The target is an ASCH domain-containing protein from Leptospira.

Target sequence: MILSFRKYIQYLGPTSFKEKILAGEKIHSIRRDEKDRWRSGRKIQMAYGVRTKYYECFASPLCSGAEKIKIKWTGRDYKLPLGSIPEIFIEGKKLSYEECEELSQNDGFESFSDFCIYFDHDFEGKIIHWTEKRYSK

Starting design, a 68-residue minibinder: MSEKLKKHLKKIMKRQAMKKLNAIKERNGGRLSEEEIQSVSREYLELYKDYLDVPLDDLAEQVRNFFQ

Modelled complex:
């Protein structure tokens, strides 16, 4: 099953997600998965340029599992200084600030602030794993 | 306030300013004036004044460089 990756993110620049995945630095991806399609044993076809002539599949690991994630923004206006930090829940457990930094770096962002620049809205989906790392017990 | 949280707020403030300026640029047919850059930069520095001590010239230069 194809998992598409961005080469660039507005305001952040180049992602280097392929290089980070191949180096073992990006160990999961966060996606909507309302139909529970991502589960242990599912082949992940990691690609750039999906549905273009520049298509590149650069890795094909097996999915090792998925964890539910919810991102809640207190206040919807990015102008609110205290509302510029979202709450993140994995399998219903709220993450600490340090856990948010760990999640962000494992997802291939340099920091939690970069993660928040990309995930700048309420979100509900799955952490799609291809390593043994888990956030819930 | 921790240095990590301060760095986070600086990045978010800059991105908020860039997003507002991008919307202004789109309304102006792709043009963005120095006065608009300065005005938006001042607006966001005022919003964050109780949390950050960032010079206007620093923020204005960073957002200007994004739109080069």
């Amino acid at each position: 099953m194809i998992l598409s990756f961005r080469k660039y993110i507005q305001y952040l620049g180049p992602t280097s997600f392929k290089e980070k995945i191949l180096a073992g630095e990006k160990i999961h991806s966060i996606r909507r998965d309302e139909k529970d399609r991502w589960r242990s044993g599912r082949k992940i076809q990691m690609a750039y340029g999906v549905r273009t002539k520049y298509y590149e599949c650069f890795a094909s690991p097996l999915c090792s599992g998925a964890e539910k994630i919810k991102i809640k923004w207190t206040g919807r206006d990015y102008k609110l200084p205290l509302g510029s930090i979202p709450e993140i829940f994995i399998e219903g457990k709220k993450l600490s600030y340090e856990e948010c930094e760990e999640l962000s770096q494992n997802d291939g962002f340099e920091s939690f602030s970069d993660f928040c620049i990309y995930f700048d809205h309420d979100f509900e989906g799955k952490i799609i794993h291809w390593t043994e790392k888990r956030y819930s017990k | 306030m921790s240095e990590k949280l301060k760095k986070h707020l600086k990045k978010i403030m800059k991105r908020q300013a860039m997003k507002k300026l991008n919307a202004i640029k789109e309304r102006n047919g792709g043009r963005l004036s120095e006065e608009e850059i300065q005005s938006v930069s001042r607006e966001y520095l005022e919003l964050y004044k109780d949390y950050l001590d960032v010079p206007l010239d620093d923020l204005a230069e960073q957002v200007r460089n994004f739109f080069q």

All structures and binding effects described here are computed predictions rather than measurements.

The first candidate carries K19W and K20Q, both in the binder's first helix. In this variant, the interaction with the target is predicted to weaken. Binder K19 forms a salt bridge with target D120, whereas K20 has no stable partner, and the altered binder cannot be placed on the target with confidence. Loss of the charge pair is a plausible cause, although the two replacements are not separated. The starting design remains the incumbent, the best design so far and the basis of the next candidate.

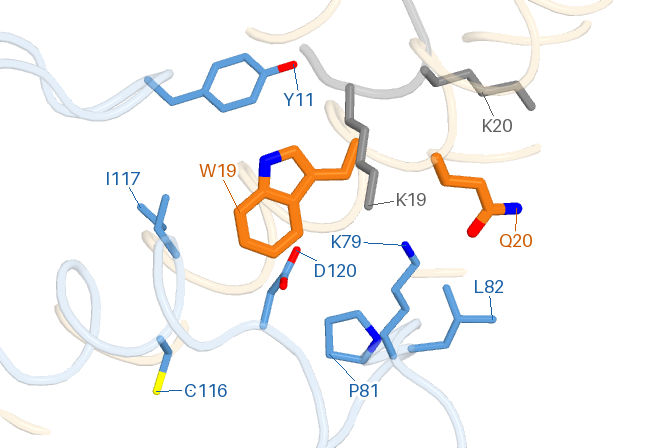
K19W and K20Q near target Y11, I117 and D120, with old side chains in gray, new ones in orange and target residues in blue. Only one of the repeated predictions is pictured each time, with dashes for its possible hydrogen bonds; some don't hold up in repeat predictions, and the text doesn't count them.

The predicted change in binding for K11L, also in the first helix, is a decrease. The lysine hydrogen-bonds to target S111, rests against S113 and pairs its charge with D114. Leucine can supply neither polar interaction, which may be why no reliable docking arrangement emerges. The incumbent keeps K11.

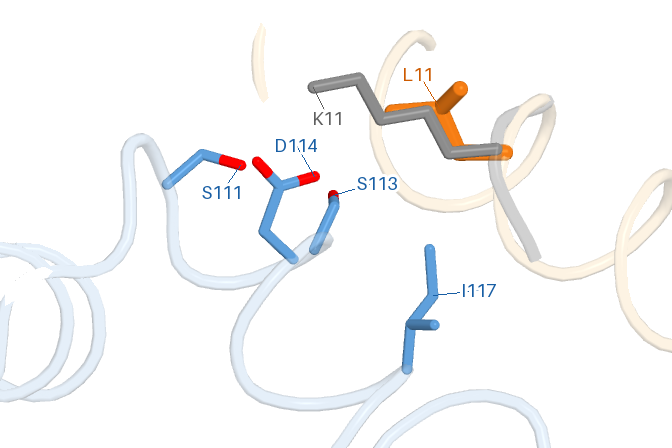
K11L beside target S111, S113, D114 and I117.

With I12M, one position further along, predicted binding is greatly improved relative to the incumbent. Isoleucine only grazes target S84, S113, C116 and I117, while methionine settles against S84 and C116. Its longer, flexible chain probably reaches a surface that a side chain branched near the backbone cannot. Elsewhere, binder Q16 gains a hydrogen bond to the backbone of target L82, and binder L47 and Y48 meet target P81 and S84 respectively, though binder H8 loses its packing against target S113. This candidate becomes the incumbent.

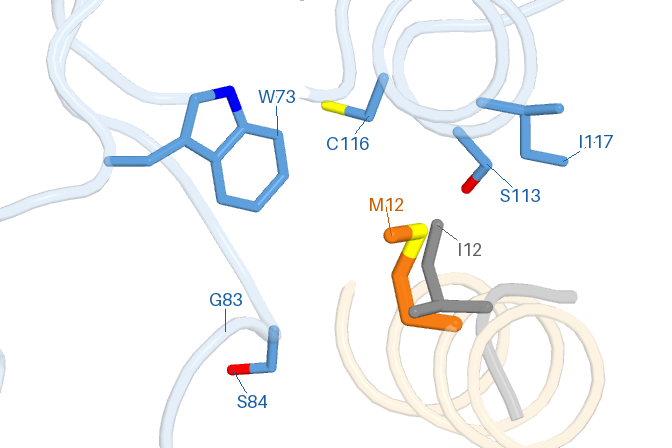
I12M among target S84, S113, C116 and I117.

In the L9V variant, the modelled interaction with the target is much weaker. Binder L9, in the first helix, lies against target L80 in a loop; with valine there, the position of the binder becomes uncertain. Both side chains are hydrophobic, so the difference may lie in valine's shorter reach or its lower preference for helices. L9 stays.

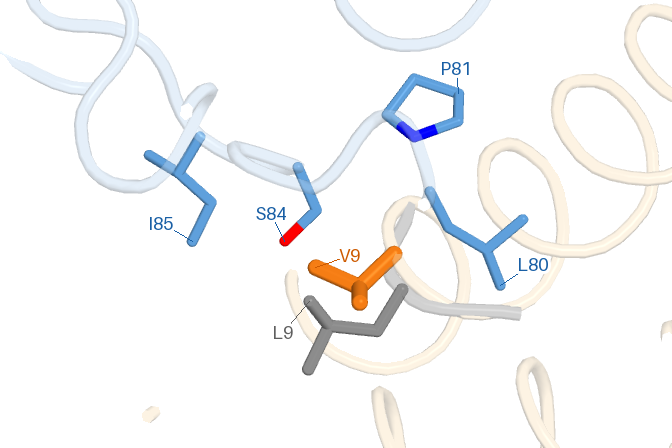
L9V with target L80, P81, S84 and I85.

For M18L, the computed change in binding is negligible. Methionine at this first-helix position touches target Y11, and leucine does the same. The aromatic ring appears to accept either aliphatic partner, and the incumbent retains M18.

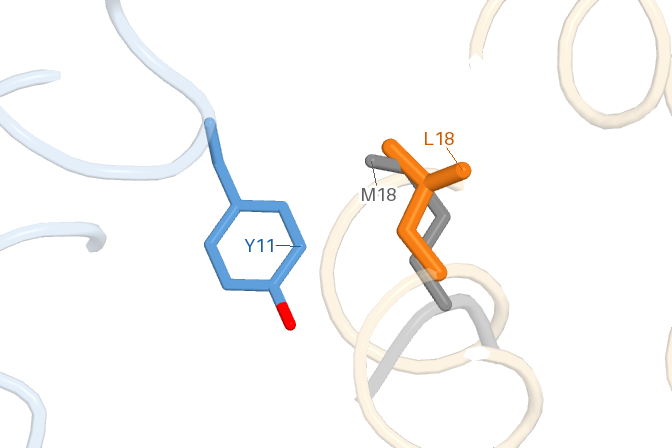
M18L next to target Y11.

The replacement Y51V, in a binder loop, leaves predicted binding about level with the incumbent. Tyrosine lies across target K79, L80 and P81 and hydrogen-bonds to the K79 backbone, while valine keeps only the P81 contact. Binder H8 also trades its hydrogen bond to target S113 for packing. Covering the proline may be the useful part of this position's role, since the tyrosine's other contacts bring no evident advantage. Y51 is retained.

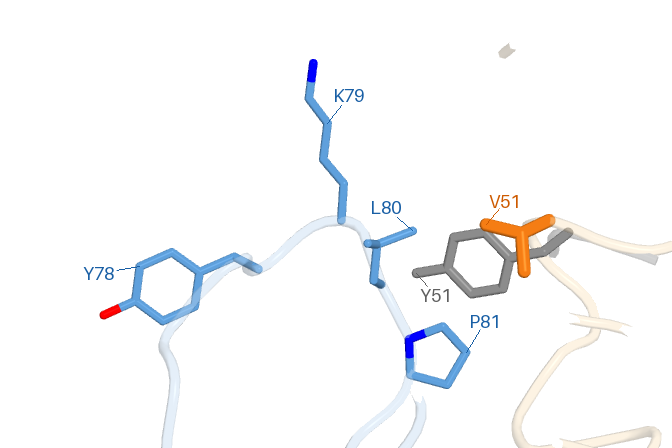
Y51V alongside target Y78, K79, L80 and P81.

In the R15V variant, the interaction with the target is predicted to be far stronger. Arginine, in the first helix, contacts target Y11 and I117 and forms a salt bridge with D120. Valine gives up the bridge but keeps both packing partners. Around it, binder K19 gains contact with target Y11 and a hydrogen bond to the I117 backbone, binder H8 regains packing against target S113, and binder M12 slips off target S84. One reading is that arginine's charge and flexibility are costly on this largely nonpolar patch, particularly with another positive residue, binder K19, one turn away. V15 joins M12 in the incumbent.

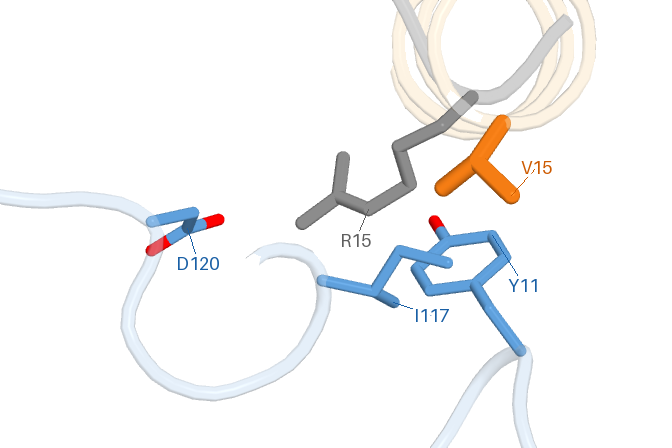
R15V facing target Y11, I117 and D120.

The predicted effect of Y48H, in the binder's second helix, is a large decrease in binding. Tyrosine rests on target P81 and S84, whereas histidine finds no lasting contact and the binder shifts. In the new arrangement, binder H8 loses its hydrogen bonds to target S113 and the S84 backbone and moves against S111, while binder M12 meets target G83 and I85. The smaller, more polar ring seems unable to brace the binder against the proline-containing loop. The incumbent keeps Y48.

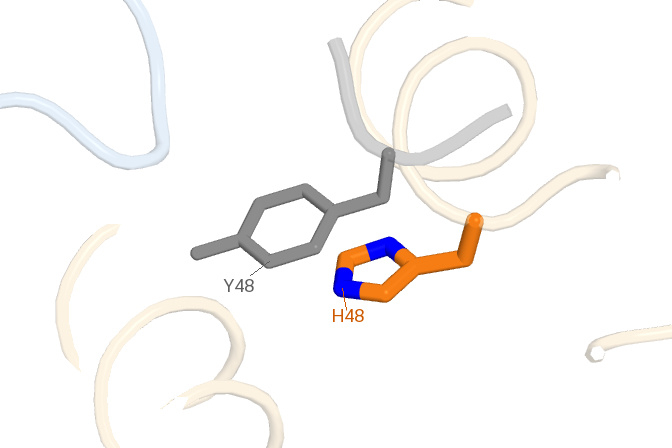
Y48H, with the old binder superimposed on the new pose.

With M12I, which restores the starting residue, modelled binding is weakened relative to the incumbent. Methionine contacts target C116, while isoleucine lies against S113 instead. The preference for methionine thus holds with either arginine or valine at binder position 15, supporting the inference that its reach toward target C116 matters. M12 stays.

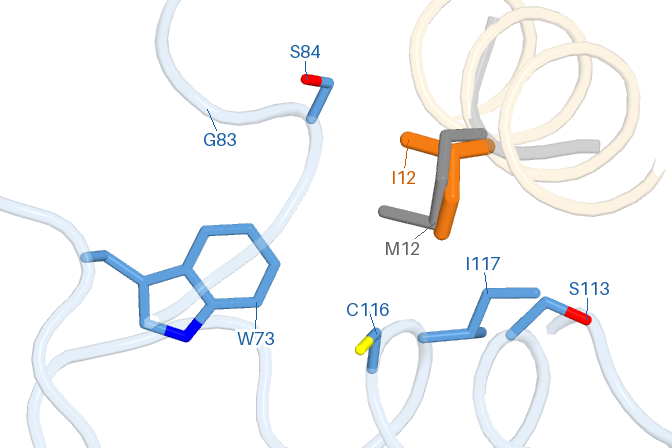
M12I amid target S84, S113, C116 and I117.

In the N22S variant, the predicted interaction with the target is essentially preserved. Asparagine, late in the first helix, only brushes target Q10 and Y11; serine makes a hydrogen bond to Y11. A bond at the rim of an interface competes with water, which may explain why it adds so little. The replacement is not carried forward.

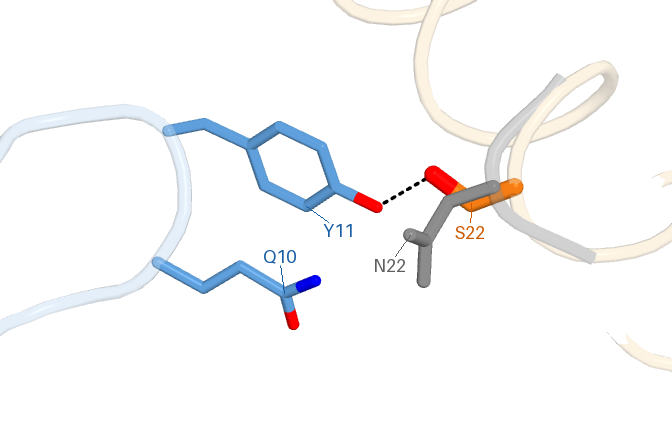
N22S near target Q10 and Y11.

For K19L in the first helix together with F66W in the third, the computed change in binding is a steep decrease. In the incumbent, binder K19 touches target Y11, hydrogen-bonds to the I117 backbone and pairs with D120, while binder F66 also leans on target Y11. The candidate yields no dependable model of the complex. Leucine lacks the lysine's polar end and tryptophan may crowd the tyrosine, but their effects cannot be told apart. Neither is kept.

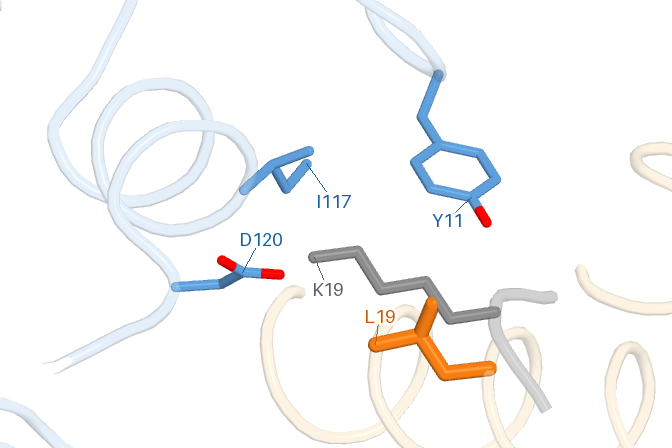
K19L with target Y11, I117 and D120.

With the adjacent replacements M18F and K19H, predicted binding falls far below that of the incumbent. Phenylalanine loses the contact that methionine makes with target Y11. Histidine touches and hydrogen-bonds to Y11, but lacks the lysine's links to target D120 and the I117 backbone. Binder V15 also leaves target Y11, and new contacts from binder K4 to target Y97 and from binder M12 to target S84 evidently do not compensate. Either the lost salt bridge or the disturbed packing could be responsible, and the incumbent stands.

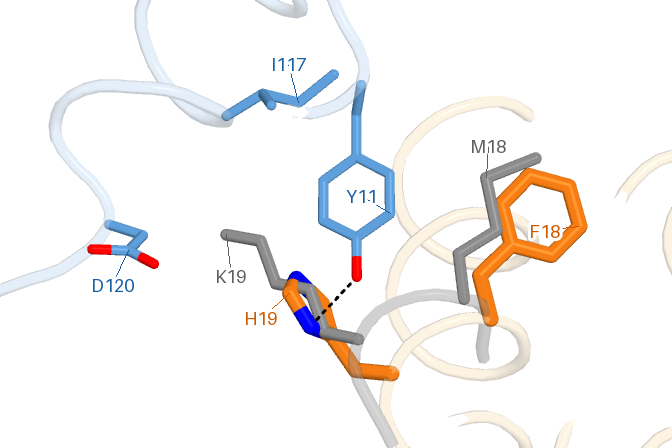
M18F and K19H around target Y11, I117 and D120.

In the Q16I variant, the interaction with the target is expected to weaken. This first-helix glutamine hydrogen-bonds to the backbone of target G83 in the incumbent, while isoleucine lies against Y78 and K79. Binder M12 and Y51 gain contacts with target S84 and L82 respectively. The added packing apparently fails to make up for a polar partner to the loop backbone, and Q16 is retained.

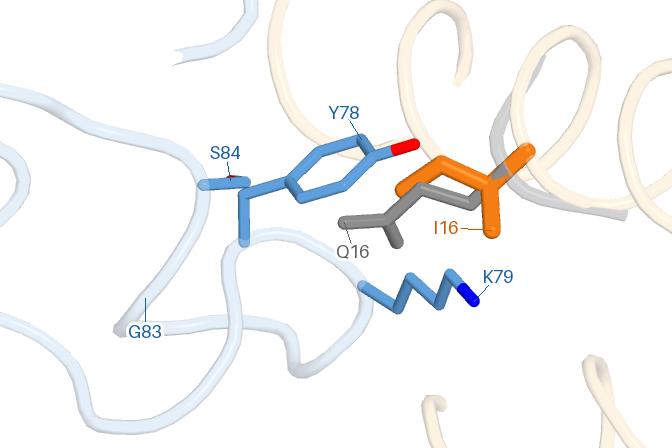
Q16I beside target Y78, K79, G83 and S84.

For H8Y, in the first helix, there is little or no predicted change in binding. Histidine sits against target F112, S113 and C116 and hydrogen-bonds to S113 and the S84 backbone. Tyrosine loses the S113 bond, keeps the backbone bond and extends its packing to target S84, I85 and Y97. Meanwhile, binder K19 loses its bond to the backbone of target I117. The site seems to accommodate a larger polar ring without net benefit, and H8 remains.

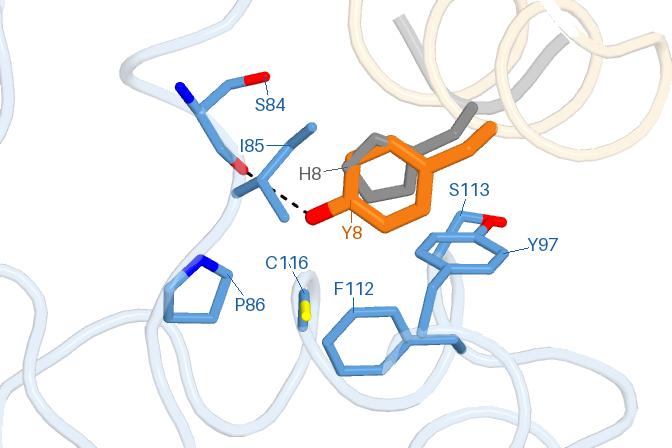
H8Y among target S84, I85, Y97, F112, S113 and C116.

When K11L is made in the present incumbent, predicted binding is again weakened. Here the complex can be modelled: lysine lies along target S113 and I117 and forms a salt bridge with D114, whereas leucine retains only the I117 contact. This suggests that a hydrocarbon chain reproduces only part of the lysine's role and that the charged tip contributes. K11 stays.

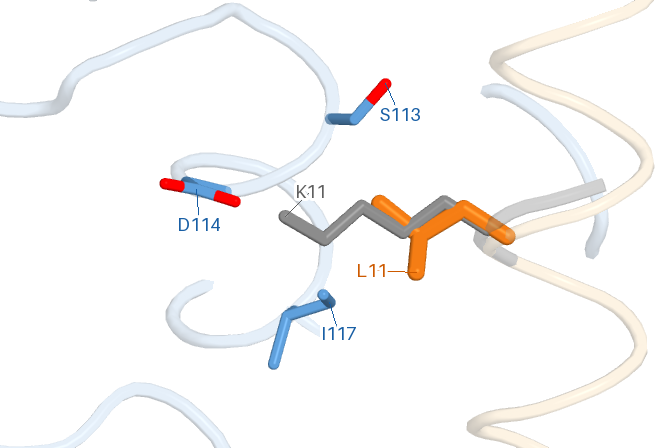
K11L near target S113, D114 and I117.

In the H8F variant, the computed interaction with the target is weaker. Phenylalanine keeps the histidine's packing against target F112, S113 and C116 and adds I85 and Y97, but cannot hydrogen-bond to S113 or the S84 backbone. Tyrosine, which differs only by a hydroxyl, keeps the backbone bond and is tolerated. The comparison points to that bond as the feature worth preserving, and the incumbent keeps H8.

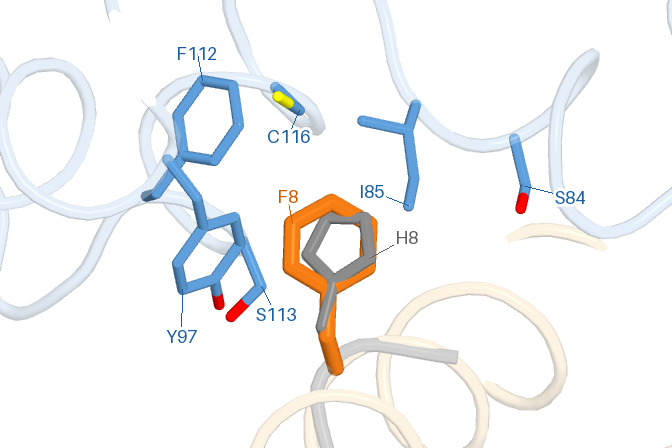
H8F with target S84, I85, Y97, F112, S113 and C116.

The predicted change in binding for V15Y combined with F66Y is an increase. Binder Y15 keeps the valine's contacts with target Y11 and I117 and reaches D120, adding both packing and a hydrogen bond. Binder Y66 rests on target Y11 as the phenylalanine does. Binder M12 regains target S84, while binder K19 loses its bond to the backbone of target I117. Tyrosine at position 15 plausibly covers the nonpolar patch and engages the aspartate without arginine's charge, but no variant isolates its contribution. Both replacements enter the incumbent.

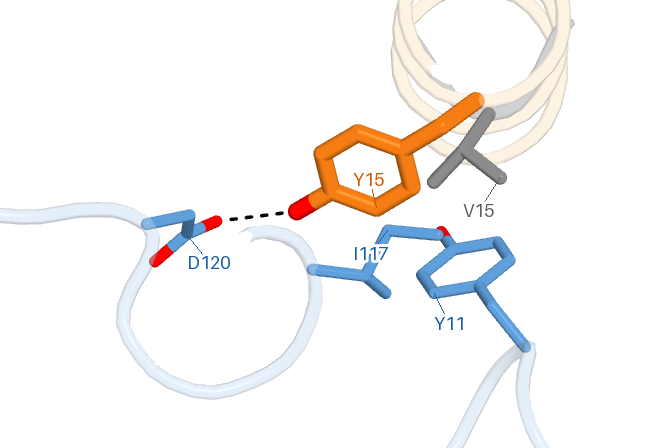
V15Y facing target Y11, I117 and D120.

With H8L and K19L together, modelled binding is greatly weakened relative to the incumbent. Binder L8 touches target Y97, F112 and S113, but lacks the histidine's hydrogen bonds and its contacts with I85 and C116. Binder L19 exchanges the salt bridge to target D120 for packing against Y11, and binder M12 loses target S84. Each leucine removes polar interactions, so both may contribute. Neither is carried forward.

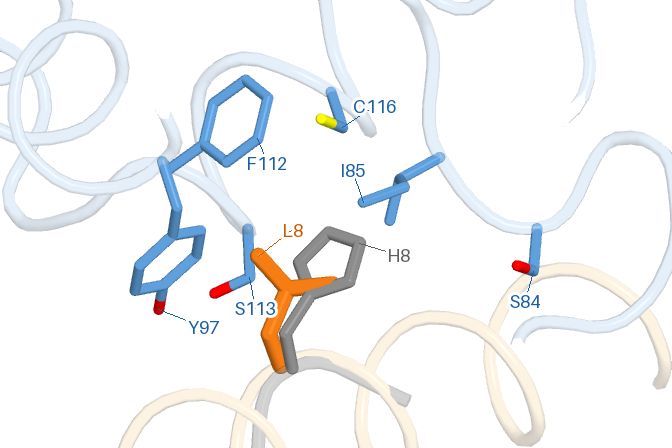
H8L amid target S84, I85, Y97, F112, S113 and C116.

In the variant carrying K11N and Y48I, the interaction with the target is predicted to weaken. Asparagine hydrogen-bonds to target S113 but gives up the lysine's packing and its salt bridge with D114. Isoleucine keeps the tyrosine's contact with target P81 but not with S84. Binder H8 also loses its hydrogen bond to target S113, although binder L9 and M12 gain some packing. Shorter reach at either replaced position could account for the result, and the incumbent is unchanged.

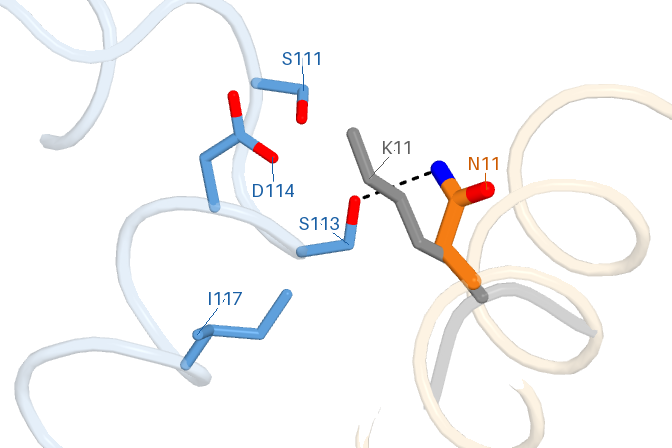
K11N beside target S111, S113, D114 and I117.

The best design overall carries I12M, R15Y and F66Y relative to the start. Its interface is modelled with confidence, and its predicted binding is far better than that of the starting design.

Final sequence: MSEKLKKHLKKMMKYQAMKKLNAIKERNGGRLSEEEIQSVSREYLELYKDYLDVPLDDLAEQVRNYFQ

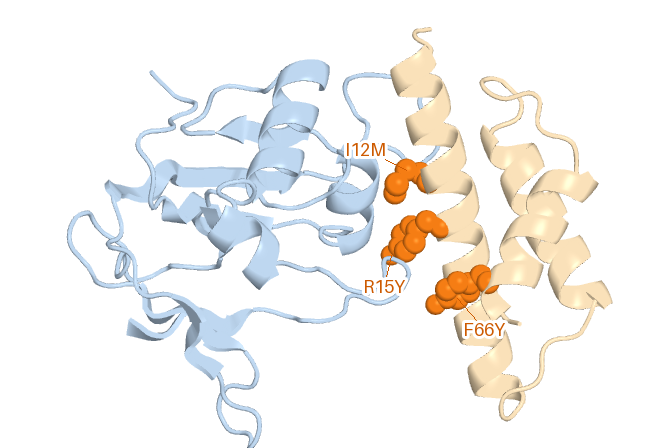
The whole final complex, with the target in pale blue, the binder in pale orange and the side chains that differ from the start as orange spheres.

The predictions favor a binder whose first helix carries most of the interface and combines packing with well-placed polar groups. Binder position 8 is best served by a ring that can hydrogen-bond to the backbone of target S84, either histidine or tyrosine. Position 12 favors methionine reaching target C116, position 9 leucine over valine, and position 16 a glutamine that bonds to the target backbone around G83. Lysines at binder positions 11 and 19 complement target D114 and D120, although the evidence for K19 comes only from paired replacements. At position 15, the preference is for an uncharged side chain covering target Y11 and I117, with tyrosine faring best when accompanied by binder Y66. From the second helix, binder Y48 appears to steady the complex against target P81 and S84.

There is more freedom at binder positions 18, 22 and 51, which accept leucine, serine and valine respectively with little predicted effect. The changes to avoid are trading the binder's lysine salt bridges or its backbone-directed hydrogen bonds at positions 8 and 16 for hydrophobic contact, placing side chains branched near the backbone at 9 or 12, and substituting histidine for the tyrosine at 48.